Designing a minibinder for an archaeal GTP-dependent dephospho-CoA kinase

Target kinase sequence: MQVSFSSDELSILKRPLGLLIEDSRVSRDILEHLLKDARLVISVGDATTERLIALGFVPDIQIVDGRERRGSRAEIKHMHKSEVRCRNPAGTVSKDAIDAIRKALTLDKPVRVYVDGEEDLLGLVVLKLAPDGSTILYGQPLEGIVLLRVDEEIKSRLKHLLSKLPI

Starting binder sequence: MTVADAQIEIFEKYYGPDEIDEFLRFLSDIYDDYPDDEEIRAGMREAFRRLKARYPGAKDTALDNQ

A model of the two together, with the target as the first chain:
Amino acid sequence: MQVSFSSDELSILKRPLGLLIEDSRVSRDILEHLLKDARLVISVGDATTERLIALGFVPDIQIVDGRERRGSRAEIKHMHKSEVRCRNPAGTVSKDAIDAIRKALTLDKPVRVYVDGEEDLLGLVVLKLAPDGSTILYGQPLEGIVLLRVDEEIKSRLKHLLSKLPI
Amino acid sequence: MTVADAQIEIFEKYYGPDEIDEFLRFLSDIYDDYPDDEEIRAGMREAFRRLKARYPGAKDTALDNQ
Repeated sequence: MQVSFSSDELSILKRPLGLLIEDSRVSRDILEHLLKDARLVISVGDATTERLIALGFVPDIQIVDGRERRGSRAEIKHMHKSEVRCRNPAGTVSKDAIDAIRKALTLDKPVRVYVDGEEDLLGLVVLKLAPDGSTILYGQPLEGIVLLRVDEEIKSRLKHLLSKLPI
Repeated sequence: MTVADAQIEIFEKYYGPDEIDEFLRFLSDIYDDYPDDEEIRAGMREAFRRLKARYPGAKDTALDNQ
């Protein structure tokens, strides 16, 4: 069971939904300042998650596609206490992924959510389910990292998309 | 705190002495993955230098030559 979105519905996501930090300006100092009061720090995407950890931030919830290279690189496998796995077909939000994120919110943090498929739209699930005051970080392709604070303003802006989720 | 300081804290919290080789490999891999980010690169080199000094018998990596 899954929800699909049309390209028209997703058009609002083409622009950053929060504060865009351009790639050249991403630094530990700016992230430390912006994240100090976050209730939960939630990363979406393998590249974003790795970059945060490279800068010394271990996200409370790490949503990644879970691909591994056989024997060629050290994994960041130690930087979470709990794991959840789900399937999420490209261009969709599946019930399996919703259930995984609900579970991740209850588990001992840090939690890694491994997604078989595509994790890009799962930021919408996080936005609907995470406590207000949490911060979602995701990549804006070719531009940088977007920092999005979970609050009622952003939920109102995305009301149509969020209402489609079977939550 | 610096990137190096933060990496030392990650090592102490999530790895420990028994996994020093795995963590040094992690630092080396991140260094290689961010060729254009001097803050990350300098942080990885400095964390590596400090941990290698603490654990001199740890396995060599590409960062030993940096």

The target site spans helical residues around Arg28 and from Glu50 to Leu55, with loop residues including Gly56, Val58, His78 and Met79. All structures and outcomes here are computed, and none is measured. Each trial mutates the reference, the best binder so far, and residues are the binder's unless assigned to the target.

Suppose someone puts glycine in place of Ala6 and proline in place of Glu39. Is that an upgrade for binding?

Prediction: No, a large downgrade, with no reliable pose. In the reference, Ala6 rests against target Gly56, and Glu39 hydrogen-bonds to target Arg28's backbone. Either replacement could unsettle its helix.

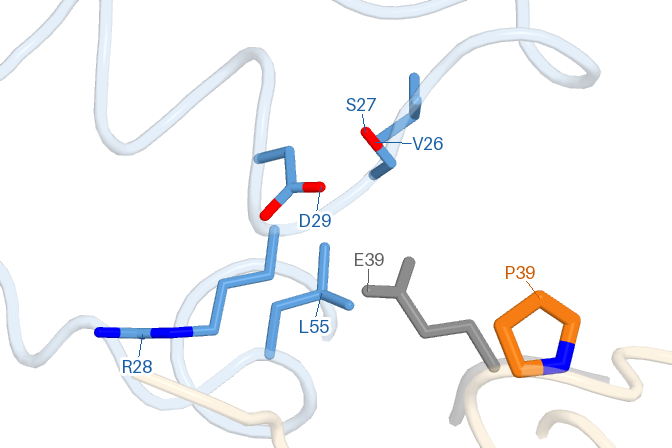
Proline in place of Glu39, overlaid on the reference pose near target Ser27 and Arg28, with the old side chain gray, the new orange and the target blue. In every panel, a dashed line is a polar contact in that particular model; the text follows the consensus of the predictions, so the two can differ.

With glutamate in place of Arg25 and leucine in place of Phe26, is binding predicted to weaken?

Prediction: Yes, greatly, and the pose becomes uncertain. In the reference, Arg25 touches target Ala74, while Phe26 covers the target's hydrophobic Ile53, Ile76 and Met79.

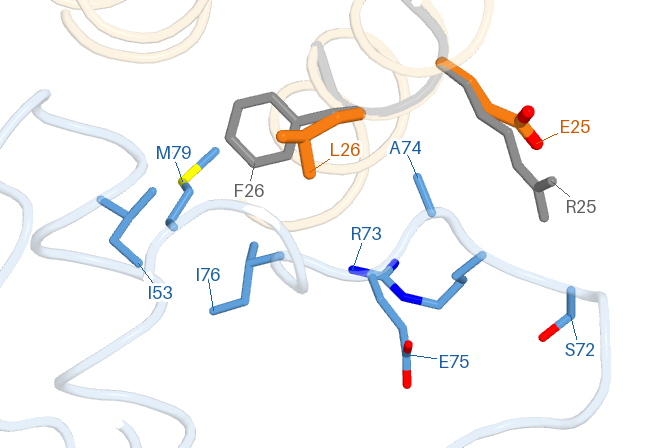
Glutamate 25 and leucine 26 overlaid on the reference pose near target Ile53, Ala74 and Ile76.

Would a variant with only leucine in place of Phe26 outcompete the reference?

Prediction: No, it would plausibly lose badly. This mutation alone leaves no dependable pose, suggesting that the starting design relies on the ring's broad contact.

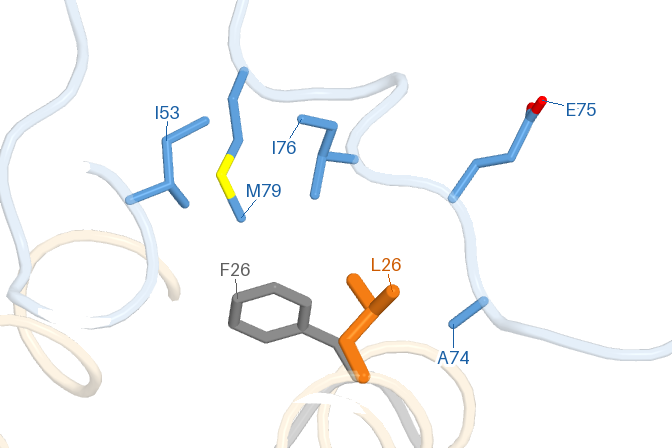
Leucine in place of Phe26, overlaid on the reference pose near target Ile53, Ile76 and Met79.

Is asparagine in place of Asp33, with glutamine in place of Met44, an upgrade?

Prediction: Yes, an upgrade, and the new reference. Asp33 forms a salt bridge with target Arg73 but sits near negatively charged target Glu50, which neutral Asn33 merely brushes. Met44 grazes target Ala54, whereas Gln44 hydrogen-bonds to its backbone. Less repulsion, the new bond or both may help.

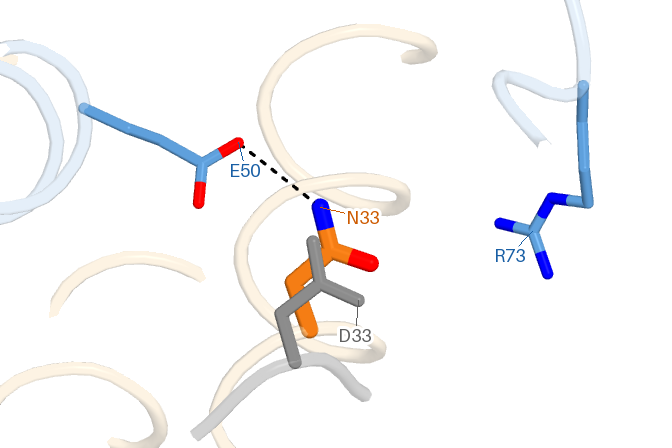
Asparagine in place of Asp33, with target Glu50 and Arg73.

Does glutamine in place of both Phe26 and Arg50 weaken predicted binding?

Prediction: No, it binds better and becomes the reference. Gln26 keeps only target Ile76 of the ring's three partners, and binder position 50 has no consistent contact before or after. The contacts leave this gain unexplained.

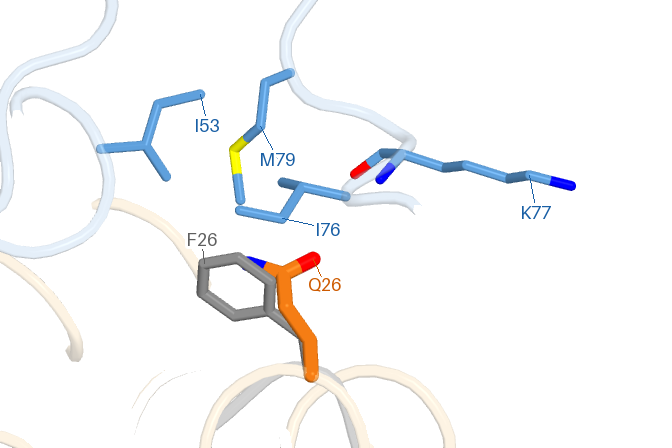
Glutamine in place of Phe26, with target Ile53, Ile76 and Met79.

Would histidine in place of Met1 let the variant outcompete the reference?

Prediction: No, it would likely fall far behind. Met1 lies against target Arg28 and makes backbone hydrogen bonds with it and target Glu32. His1 retains only the Arg28 bond, perhaps because its shorter, rigid side chain fits poorly.

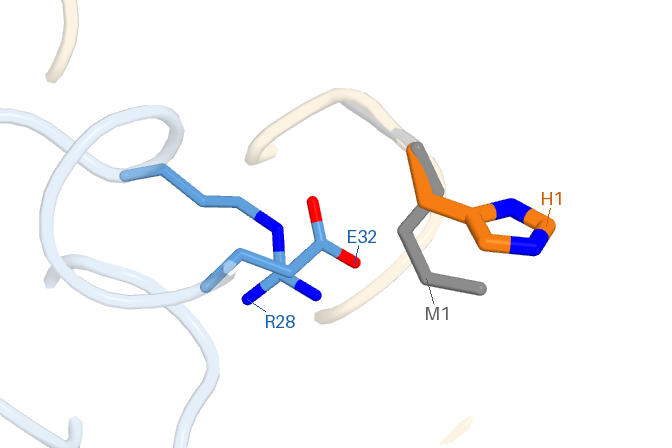
Histidine in place of Met1, with target Arg28 and Glu32.

Suppose someone tries tryptophan in place of Asp29 and aspartate in place of Asn33. Is that an upgrade?

Prediction: No, a steep downgrade. Trp29 reaches target Arg70 and Ala74, where Asp29 has no stable contact. Asn33, which in this reference hydrogen-bonds to target Glu50 and Arg73, gives way to an acid paired with target Arg69 but close to Glu50. Tyr34 also loses target Glu50. Renewed repulsion may contribute.

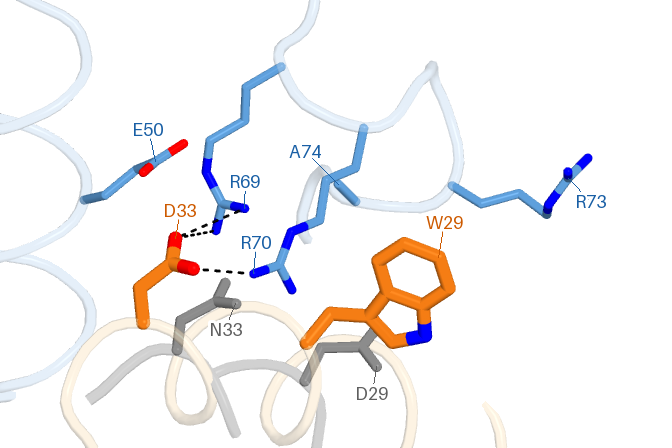
Tryptophan 29 and aspartate 33, with target Glu50, Arg69, Arg70 and Ala74.

With isoleucine in place of Glu22 and valine in place of Ile30, does the variant bind less well?

Prediction: Yes, much less well. Ile22 cannot make Glu22's hydrogen bond to target His78, a possible cause. Val30 keeps Ile30's contact with target Ala54 and adds target Glu50.

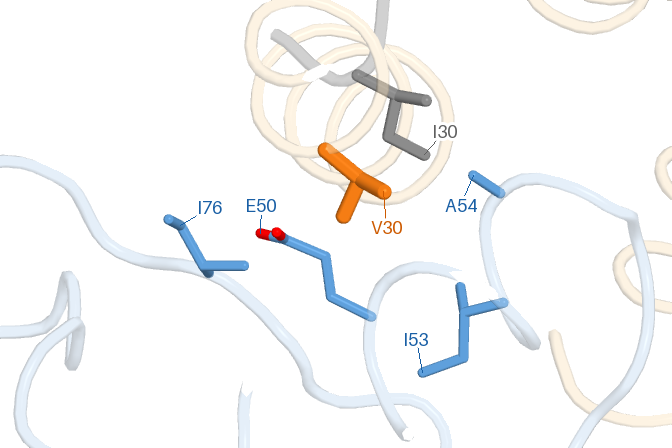
Valine in place of Ile30, with target Glu50 and Ala54.

Would tyrosine in place of Gln7, with leucine in place of Ala47, outcompete the reference?

Prediction: No, it would plausibly lose heavily, and its placement is uncertain. Gln7 hydrogen-bonds to the backbone of target Ile53 and Ala54, a geometry tyrosine probably cannot copy. Ala47 has no regular target contact.

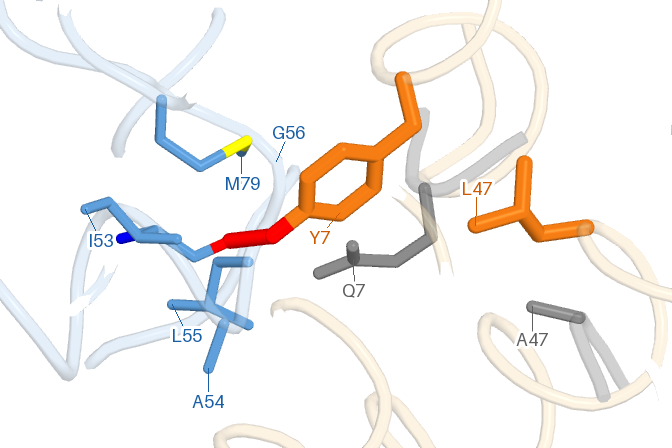
Tyrosine 7 and leucine 47, with target Ile53, Ala54 and Gly56.

Is leucine in place of Ala6, with aspartate in place of Asn33, an upgrade?

Prediction: No, a major downgrade, without a trustworthy pose. Leucine may crowd target Gly56 where alanine fits, and aspartate could replace Asn33's hydrogen bond to target Glu50 with repulsion.

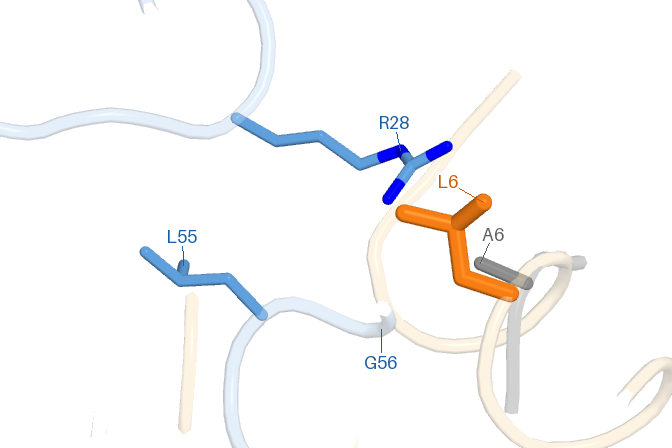
Leucine in place of Ala6, overlaid on the reference pose near target Leu55 and Gly56.

Do leucine in place of Phe23 and glutamate in place of Asp29 weaken predicted binding?

Prediction: Yes, sharply, leaving no convincing pose. Phe23 only skims target Met79 and Asp29 has no lasting contact, so the interface offers little explanation.

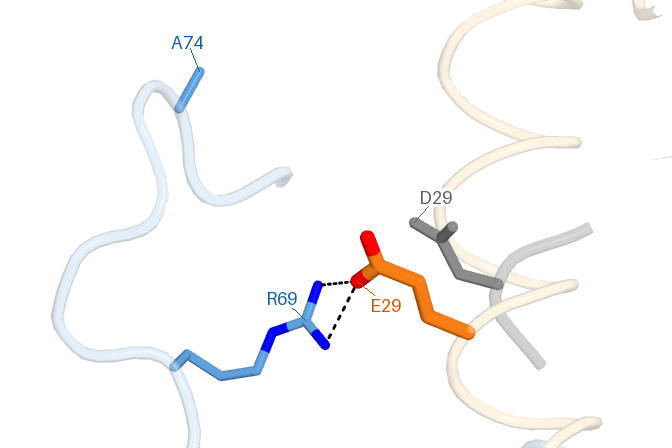
Glutamate in place of Asp29, with target Arg69 and Ala74.

Would alanine in place of Met1, with isoleucine in place of Val3, outcompete the reference?

Prediction: No, it would probably trail far behind. Ala1 keeps both backbone bonds but loses the packing against target Arg28, while Ile3 touches target Arg28 and Leu55 as valine does. Elsewhere, Tyr14 loses target Val58 and Tyr34 loses target Glu50. As with histidine, methionine's missing packing may matter.

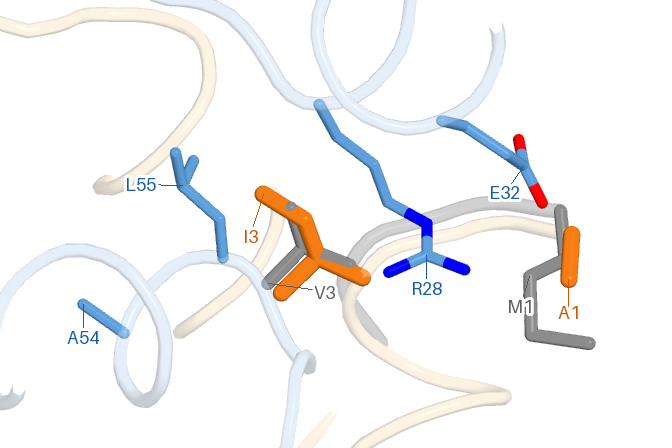
Alanine 1 and isoleucine 3, with target Arg28, Glu32 and Leu55.

Suppose someone puts leucine in place of Thr2 and tyrosine in place of Phe23. Is that an upgrade?

Prediction: No, a downgrade. Position 2 just grazes target Arg28 either way, and Tyr23 meets target Met79 more fully than phenylalanine does. These contacts do not account for the decline.

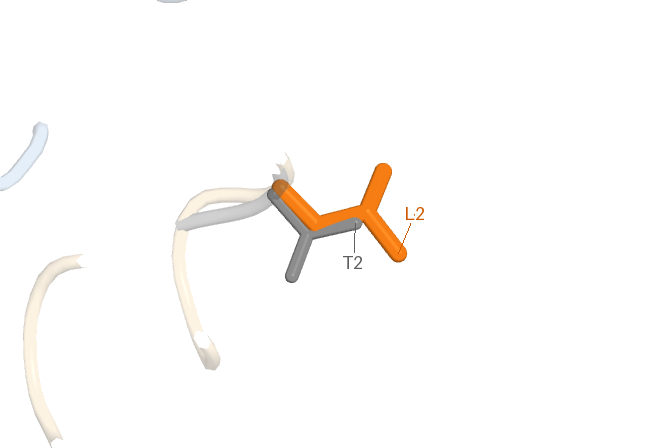
Leucine in place of Thr2, with no target residue close enough to draw.

With leucine in place of Gln26, does the variant bind less well?

Prediction: No, it binds better and becomes the reference. Position 26 shifts from target Ile76 to target Glu75, while Asn33 and Tyr34 lose their hydrogen bonds to target Glu50, which hardly explains a gain. Leucine here fares badly in the starting design, so its value apparently depends on the mutations since adopted at 33, 44 and 50.

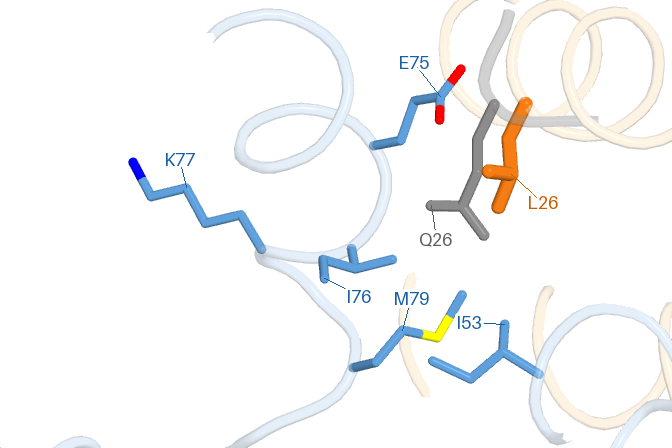
Leucine in place of Gln26, with target Glu75 and Ile76.

Would phenylalanine in place of Glu39, with threonine in place of Ile40, outcompete the reference?

Prediction: No, it would plausibly lose by far, with no settled pose. Phenylalanine cannot make glutamate's hydrogen bond to target Arg28's backbone, and small, polar threonine may cover target Ala54 and Leu55 less well than Ile40.

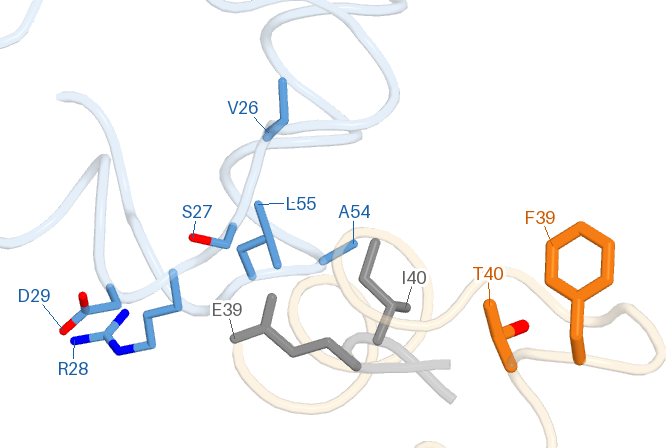
Phenylalanine 39 and threonine 40 overlaid on the reference pose near target Arg28, Ala54 and Leu55.

Is leucine in place of Asp37, with threonine in place of Ile40, an upgrade?

Prediction: No, a large downgrade, again without a reliable pose. Asp37 has only marginal contact with target Arg51. The recurring threonine is a suspect, though it is never tested alone.

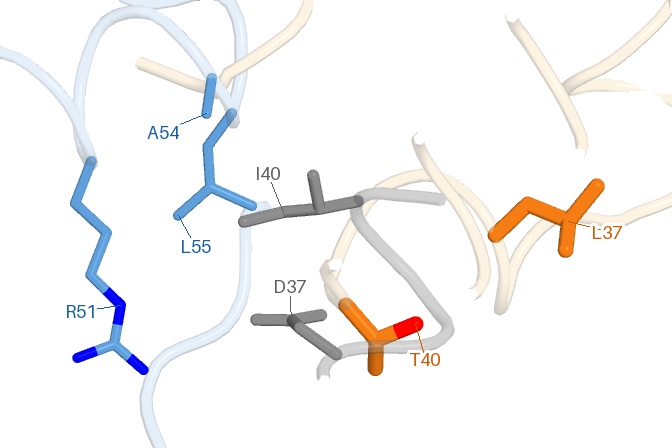
Leucine 37 and threonine 40 overlaid on the reference pose near target Arg51, Ala54 and Leu55.

Does leucine in place of Ile40 weaken predicted binding?

Prediction: Yes, greatly. Leu40 still touches target Ala54 and Leu55, but other contacts rearrange. Val3, Tyr14 and Tyr34 lose target Leu55, Val58 and Ala54 respectively, while Ile30 gains target Glu50 and Tyr31 gains target Ala54. Isoleucine's exact shape may seat the binder.

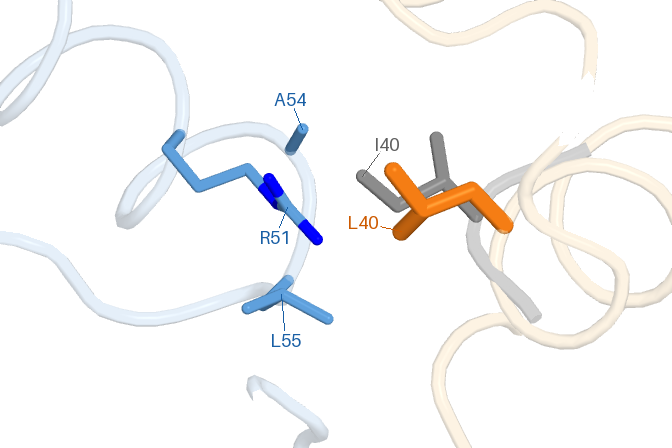
Leucine in place of Ile40, with target Arg51, Ala54 and Leu55.

The best design overall carries Leu26, Asn33, Gln44 and Gln50. It has a confidently modelled interface and is predicted to bind far better than the start.

Final binder sequence: MTVADAQIEIFEKYYGPDEIDEFLRLLSDIYDNYPDDEEIRAGQREAFRQLKARYPGAKDTALDNQ

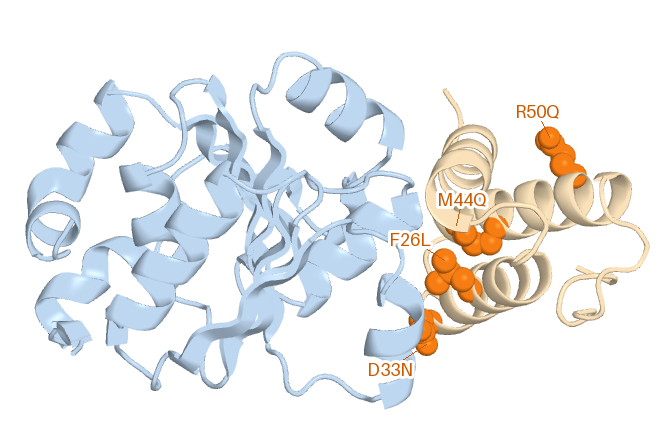
The final complex, with the target pale blue, the binder pale orange and side chains differing from the start as orange spheres.

The predictions favor Met1 against target Arg28 and Ile40 against target Ala54 and Leu55, both supported by single mutations. Paired mutations suggest, less firmly, a small alanine at 6 against target Gly56, and hydrogen-bonding side chains at 7, 39 and 44 facing the target's backbone. Ile10, Tyr14 and Tyr15 supply hydrophobic and aromatic packing around target Val58, His78 and Met79, but are never varied. Position 26 favors leucine over glutamine in the improved background, and position 33 appears to suit a neutral amide.

The predictions argue for avoiding an acid beside target Glu50, the loss of those backbone bonds, and even modest reshaping of position 40.